# A minibinder against dTDP-4-dehydrorhamnose 3,5-epimerase

The target was dTDP-4-dehydrorhamnose 3,5-epimerase, a bacterial enzyme of rhamnose biosynthesis. Its site consisted mostly of loops, which a 79-residue minibinder met with its first and third helices. Nothing here was measured: every structure and outcome is a computed prediction.

Target sequence: MAEETLPATTRLVEGVTVETFAAPGLVAVTPPKHGDARGFLSETYGLERFARLGINTPFVQDNHTFSAAKGTIRGLHFQIPPHAQGKLVRVVRGAILDVVVDIRHGSPTFGMATAVTLSADNWRQFYVPPGFAHGFCTLTDNAEVLYRMTTYYAPEADRGLAFDDPALGIAWPVEPEKAILSDKDRNHPRLGDLPAYFGDEPPR

Starting binder: DELEIFFKILAKFSKIKDRLIKKYGYKNKDKAIDAFEKETEEYAKSLSPEELKIFKKLHPIQKIRLKHDIRYLLEKEKR

Computed backbone of the complex, before any changes:
């Protein structure tokens, strides 16, 4: 069974449910749907409103993924400076367990995994600041994920963290050996072998 | 409540780490790591079952952090 992280705080801000977590900078937001007999309209992003919710870096690129099979894992991915990348992730079809690991060595929560369920049904979006390794496991067939990025894709800055590193303690909803991943995603370094790309000064 | 336990244990790891780095520094990295293992295992004996569950999740990460912090300080001192 997939295990998601309970939020540290939950509050309503301008009609948006805003959730925070132990790792500084992580925010989940659930905007309202304004509906009638035809369906609904939802403002799923607005620069100024989202800045007031704690998502205050503008986005420059959107990606859309399709994953045919349940149990597909992508990640854990990040880009290194000077191309460090924040992401705002939502699901437009199906459901995923979205997982991030704090890899900021200066963070009080270095190495902590945070996992949230994102789905078309729950309408949650998850903001992941720069300095987190990000991935997901699909919980349904035919999952479609949309995510916004704060910096452009930079292949020379693209790095990964092993999704199945025991030290991370991630409870994937699929056995790691049965998960569908690319060869690249099966061969990332473990946390202990990962260079300190983010905030290498020890916390005070 | 679970978050309170989490940060309590993190704070204890941080205090042990800081003291051992100060005591052994970069010159005795293996001694600092060994002492960290011994002191954190002794700390674990004082924990409730609920607290120990969280301790066990955090402990491997804090060992990685200690090794990094010692390496960082060694490299900084060489400058």
């Amino acid at each position: 069974m997939a295990e998601e992280t309970l939020p540290a705080t939950t509050r309503l801000v301008e009609g948006v449910t805003v959730e925070t977590f132990a790792a500084p900078g992580l925010v989940a937001v659930t905007p309202p749907k304004h509906g009638d007999a035809r369906g609904f309209l939802s403002e799923t992003y607005g620069l100024e409103r989202f800045a007031r919710l704690g998502i205050n870096t503008p986005f420059v690129q959107d990606n859309h993924t399709f994953s045919a099979a349940k149990g597909t894992i992508r990640g854990l991915h990040f880009q290194i400076p000077p191309h460090a990348q924040g992401k705002l992730v939502r699901v437009v079809r199906g459901a995923i367990l979205d997982v991030v690991v704090d890899i900021r060595h200066g963070s009080p929560t270095f190495g902590m995994a945070t996992a949230v369920t994102l789905s078309a049904d729950n309408w949650r979006q998850f903001y992941v600041p720069p300095g987190f390794a990000h991935g997901f496991c699909t919980l349904t067939d035919n999952a479609e994920v949309l995510y916004r990025m704060t910096t452009y894709y930079a292949p020379e800055a693209d790095r990964g963290l092993a999704f199945d590193d025991p030290a991370l303690g991630i409870a994937w909803p699929v056995e790691p050996e049965k998960a569908i991943l690319s060869d690249k995603d099966r061969n990332h370094p473990r946390l202990g072998d990962l260079p300190a790309y983010f905030g290498d000064e020890p916390p005070r | 409540d679970e978050l309170e336990i989490f940060f309590k244990i993190l704070a204890k790891f941080s205090k042990i780490k800081d003291r051992l780095i100060k005591k052994y520094g970069y010159k005795n990295k293996d001694k600092a790591i060994d002492a960290f293992e011994k002191e954190t295992e002794e700390y674990a004996k004082s924990l409730s079952p609920e607290e120990l569950k969280i301790f066990k999740k955090l402990h491997p990460i804090q060992k990685i952090r200690l090794k990094h912090d010692i390496r960082y300080l060694l490299e900084k001192e060489k400058r």

At the start, binder helix 1 laid L3, F6 and F7 over target A8, A22, T109 and M112. Helix 3 ran from target A167, past F110 and the loop at H105, to the stretch from D200 to P203. Each variant was made from the best design so far and compared with it.

## The contact faces of helices 1 and 3

The first variant combined I61L, R65T and Y72L in helix 3. Binder I61 had rested on target F110, G111 and A167, and Y72 on target D200, E201 and P202. R65 had hydrogen-bonded to the backbone of target H105 and S107 while touching F110 and P203. The trio pushed predicted binding downward and was dropped. No reliable pose emerged. Threonine was probably too short to replace arginine's hydrogen bonds, but no single swap could be blamed.

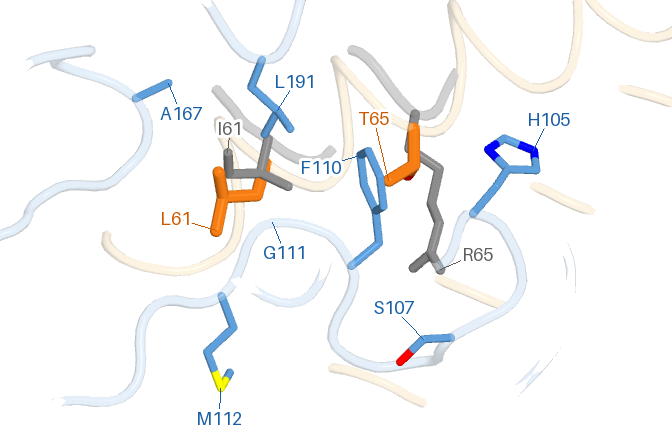
R65T and I61L near target H105, S107, F110 and A167, with old side chains gray, new ones orange and target residues blue. Dashes in these pictures mark polar contacts in a single prediction; the text goes by what most predictions agree on, which may be fewer bonds.

F6L changed a helix 1 phenylalanine that lay against target T109 and M112. In the modelling, it appeared to boost binding, and it was kept. Leucine touched only M112, while binder H68 moved its contact and backbone hydrogen bond from target D200 to G192. The smaller hydrophobic side chain may have let the whole binder settle differently.

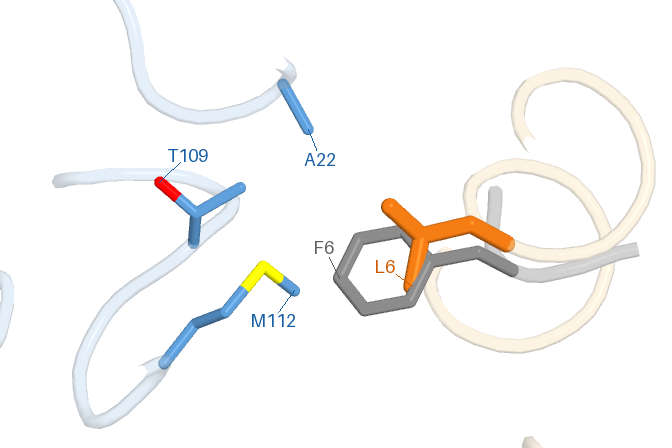
F6L beside target A22, T109 and M112.

L6K put a charge in place of that leucine on target M112. In predicted binding, it fell far short of the best design so far, so leucine stayed. The variant could not be placed with confidence, plausibly because lysine's charged tip is costly to bury against methionine.

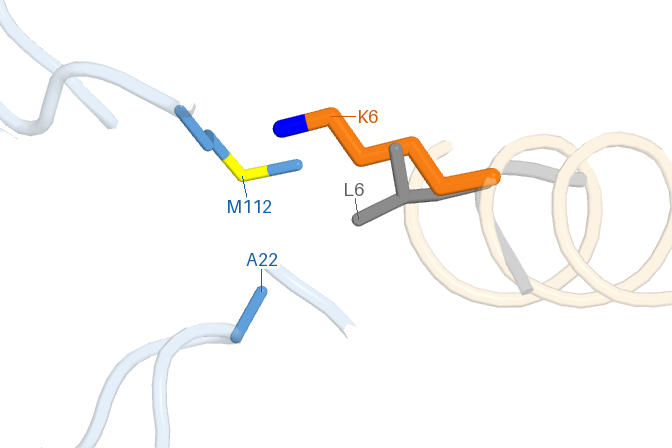
L6K laid onto the earlier design's pose, with target A22 and M112.

Y72R replaced a helix 3 tyrosine that by then touched only target P202. With arginine swapped in, the design ended up a stronger predicted binder, and the swap was carried forward. R72 lay against target H105 and A196. Binder H68 gained target F110 but lost its hydrogen bond to G192, and binder D69 left target P202. A long, positive side chain may have suited the nearby acidic D200 and E201 of the target, although no salt bridge appeared in this model.

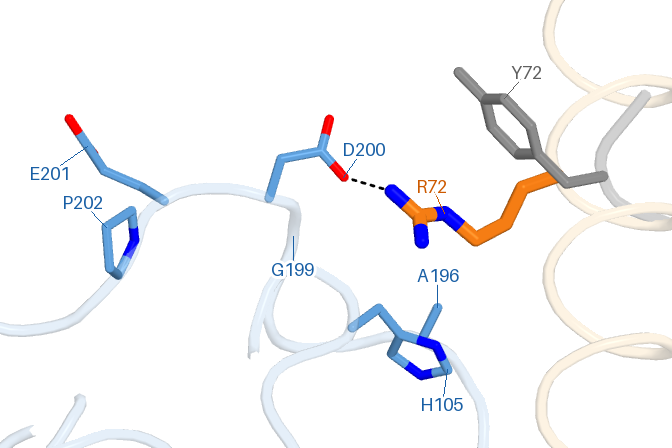
Y72R among target H105, A196, D200, E201 and P202.

K57R, I61Y and H68T came together in helix 3. K57 had formed a salt bridge with target E3, and I61 had sat on target F110 and G111. H68 had touched target H105, F110 and G192 and hydrogen-bonded to the L191 backbone. Basically, the set drove predicted binding sharply down, and it was discarded. No dependable pose was found. Tyrosine may have crowded the loop, or threonine may have lacked histidine's reach, but the effects could not be separated.

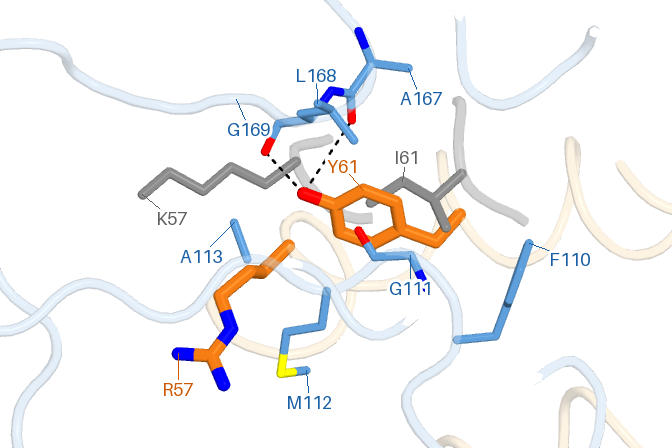
I61Y and K57R, with target F110, G111, M112 and A167.

## Helix 1 and the periphery

L3M, K17R and D18K all fell in helix 1. L3 had touched target A8, while the other two had no stable target partner. By the calculations, the combination appeared to strengthen binding, and all three swaps were kept. M3 reached target A22 as well as A8, and R17 and K18 made no lasting contact. Methionine's length may have helped, but so might the change in surface charge.

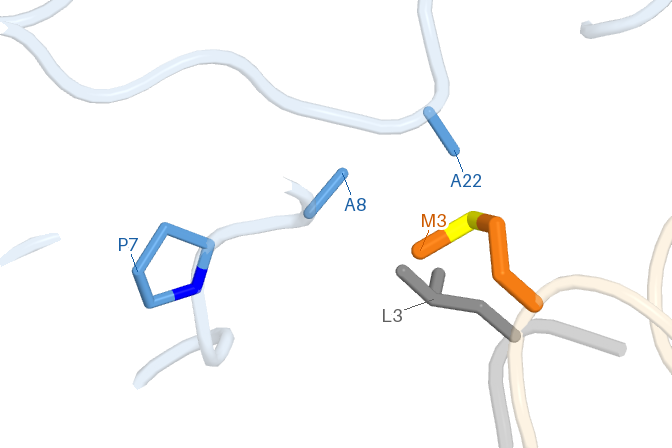
L3M beside target P7, A8 and A22.

L10A shortened a helix 1 leucine that only grazed target P108, T109 and M112. It was predicted to underperform the best design so far by a wide margin and was not kept. Its pose was uncertain. Despite its light contacts, leucine may have filled space at the interface or supported the binder's own fold.

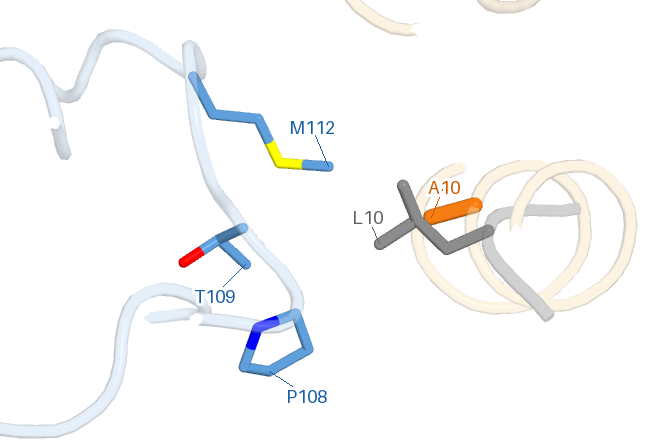
L10A facing target P108, T109 and M112.

E4A removed a helix 1 charge that had no regular contact with the target. With alanine swapped in, the design was expected to bind much as before, and E4 stayed. Alanine made no steady contact either, consistent with a position outside the interface.

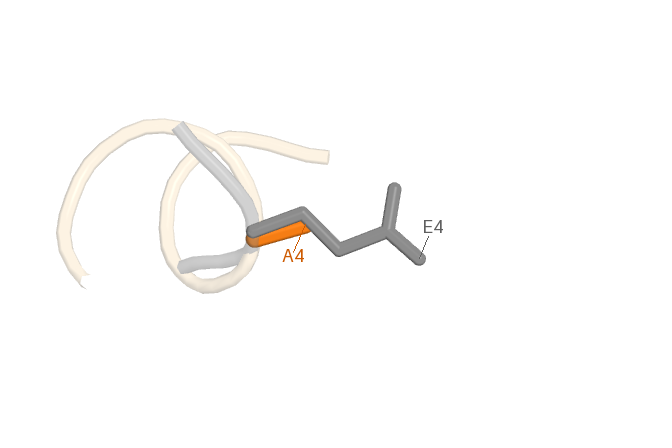
E4A, with no target residue close enough to draw.

The next variant carried E2Q, M3V and I21L in helix 1 and N28Q in a loop. Of the old residues, only M3 had engaged the target, at A8 and A22. Together the swaps moved predicted binding essentially nowhere, and the set was not adopted. V3 held only A8, while binder L21 reached target P203. The loss and gain may have cancelled, or both may have mattered little.

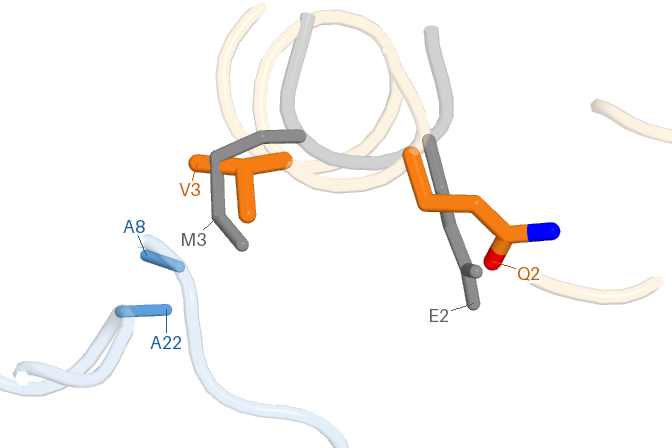
M3V and E2Q, with target A8 and A22.

R79Q altered the binder's C-terminal residue, which had no settled target partner. It appeared neutral in the prediction, so the best design so far stood. Glutamine also stayed clear of the target, which probably explained the indifference.

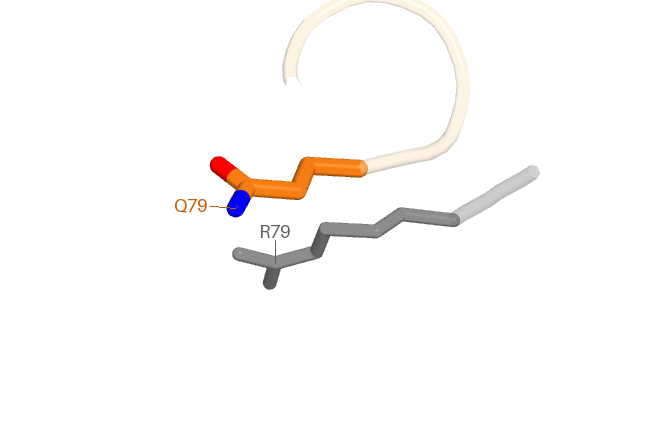
R79Q, with no target residue within drawing range.

## Facing the target loop from H105 to F110

R65F replaced the helix 3 arginine that hydrogen-bonded to the backbone of target H105 and S107 and leaned on F110. The swap left a much weaker predicted binder and was rejected. Phenylalanine touched H105 and F110 but made neither hydrogen bond, and binder P60 lost target A167. This loop seemed to need hydrogen-bond donors, which a phenyl ring cannot supply.

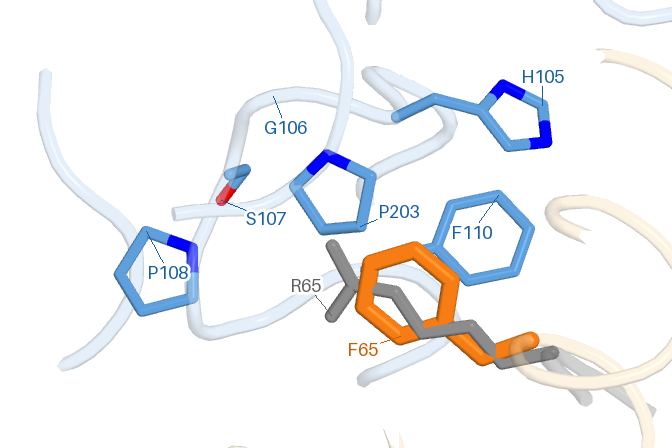
R65F against target H105, S107, P108 and F110.

L10F enlarged the helix 1 leucine that brushed target P108, T109 and M112. It sent computed binding steeply downward, and leucine remained. No trustworthy pose was obtained. Since alanine had also fared poorly, the position probably needed a side chain of about leucine's size and shape.

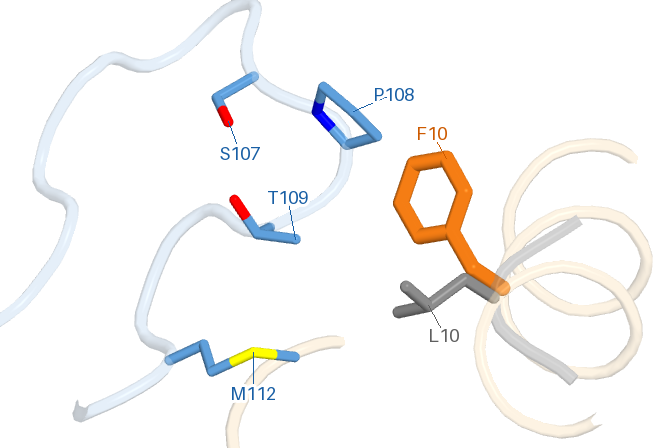
L10F near target S107, P108, T109 and M112.

## The rim and centre of the interface

E2Q, D69E, L74K and R79Q changed both ends of the binder and two helix 3 positions, none then in steady contact with the target. The set outperformed the best design so far in predicted binding, and all four swaps were carried forward. The new residues made no stable contacts either, so contacts did not explain the gain. A more positive binder may have suited the target's acidic patch, but no swap could be credited alone.

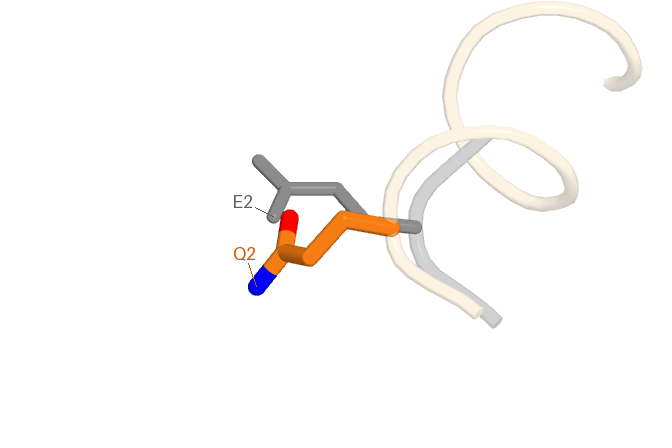
E2Q, with no target residue near enough to show.

R71H changed a helix 3 arginine that skimmed target G192. With histidine there, the design came out a weaker binder in the model, and R71 was retained. H71 had no persistent target contact. Arginine's reach or its positive charge may have been useful at this edge.

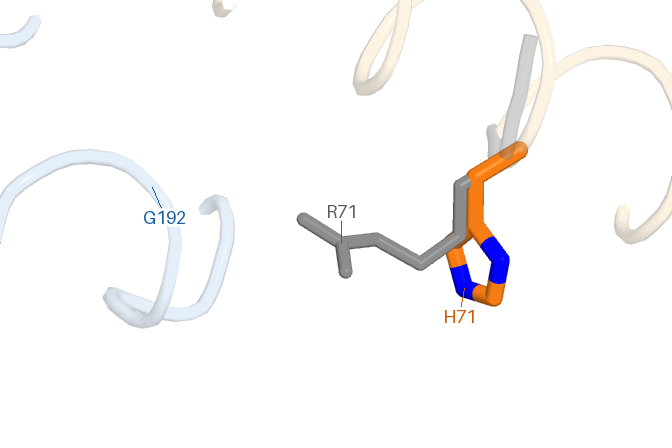
R71H beside target G192.

L10F was then tried on the updated design, where leucine lightly touched target P108 and T109. It pushed predicted binding far down and was set aside. This time a pose was available, with the ring against target P108. That contact did not account for the loss, though the extra bulk may have disturbed how the helices sat.

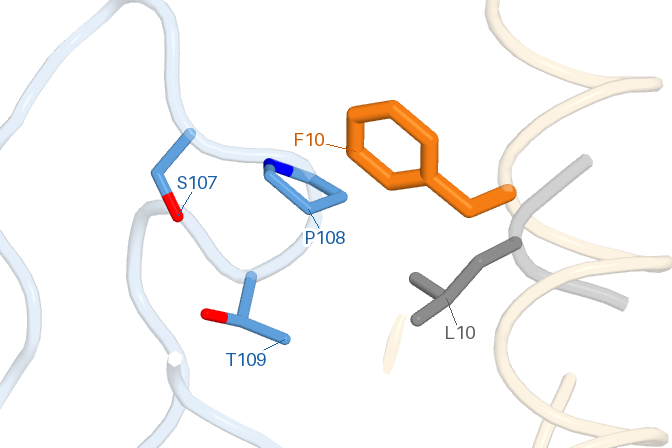
L10F with target S107, P108 and T109.

F7P, I64W and R65N spanned both contact helices. F7 had covered target A22, P108 and T109, and I64 had rested on target L191. R65 had bonded to the backbone of target H105 and S107 and touched F110. In the calculations, the set appeared to compromise binding severely, and it was dropped. No convincing pose resulted. Proline could have disrupted helix 1, tryptophan could have been too bulky, and asparagine could have fallen short of the loop, but their shares were unknown.

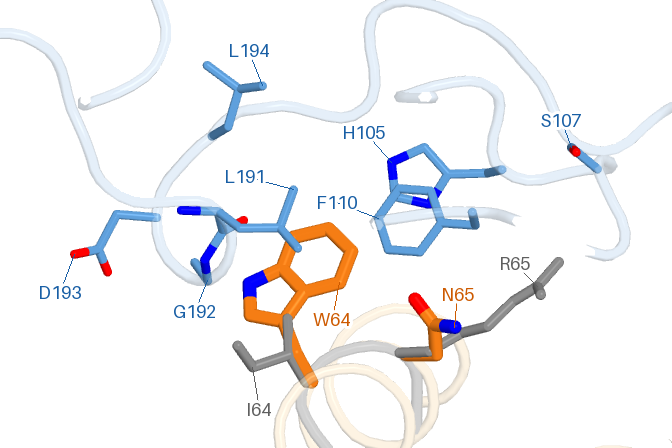
R65N and I64W laid onto the earlier design's pose, with target H105, S107, F110 and L191.

## What this target wants from a binder

The best design overall carried E2Q, L3M, F6L, K17R, D18K, D69E, Y72R, L74K and R79Q. It was predicted to bind far better than the start, with a confidently modelled interface.

Final binder: DQMEILFKILAKFSKIRKRLIKKYGYKNKDKAIDAFEKETEEYAKSLSPEELKIFKKLHPIQKIRLKHEIRRLKEKEKQ

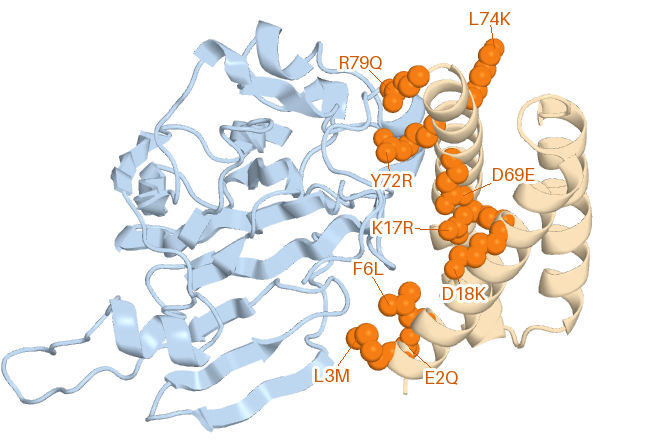
The final complex, with the target pale blue, the binder pale orange and side chains that differ from the start as orange spheres.

On helix 1, the predictions favored a hydrophobic face of well-matched sizes. Binder M3 met target A8 and A22, binder L6 met target M112, and binder F7 covered target A22, P108 and T109. Leucine was preferred over phenylalanine or lysine at position 6, and over alanine or phenylalanine at position 10. Position 3 seemed more tolerant.

On helix 3, they favored keeping arginine at 65 to hydrogen-bond to the backbone of target H105 and S107. Around it, nonpolar P60, I61 and I64 covered target A167, F110, G111 and L191, while binder H68 lay against target H105 and F110 and bonded to the L191 backbone. None of those four was changed alone, so their exact needs remained uncertain. Farther along, long positive side chains were favored: arginine at 71, and R72 and K76, which both formed salt bridges with target D200 in the final model.

The predictions argued against putting a charge at binder position 6, resizing L10, giving up the hydrogen bonds of R65, or changing several central contacts at once.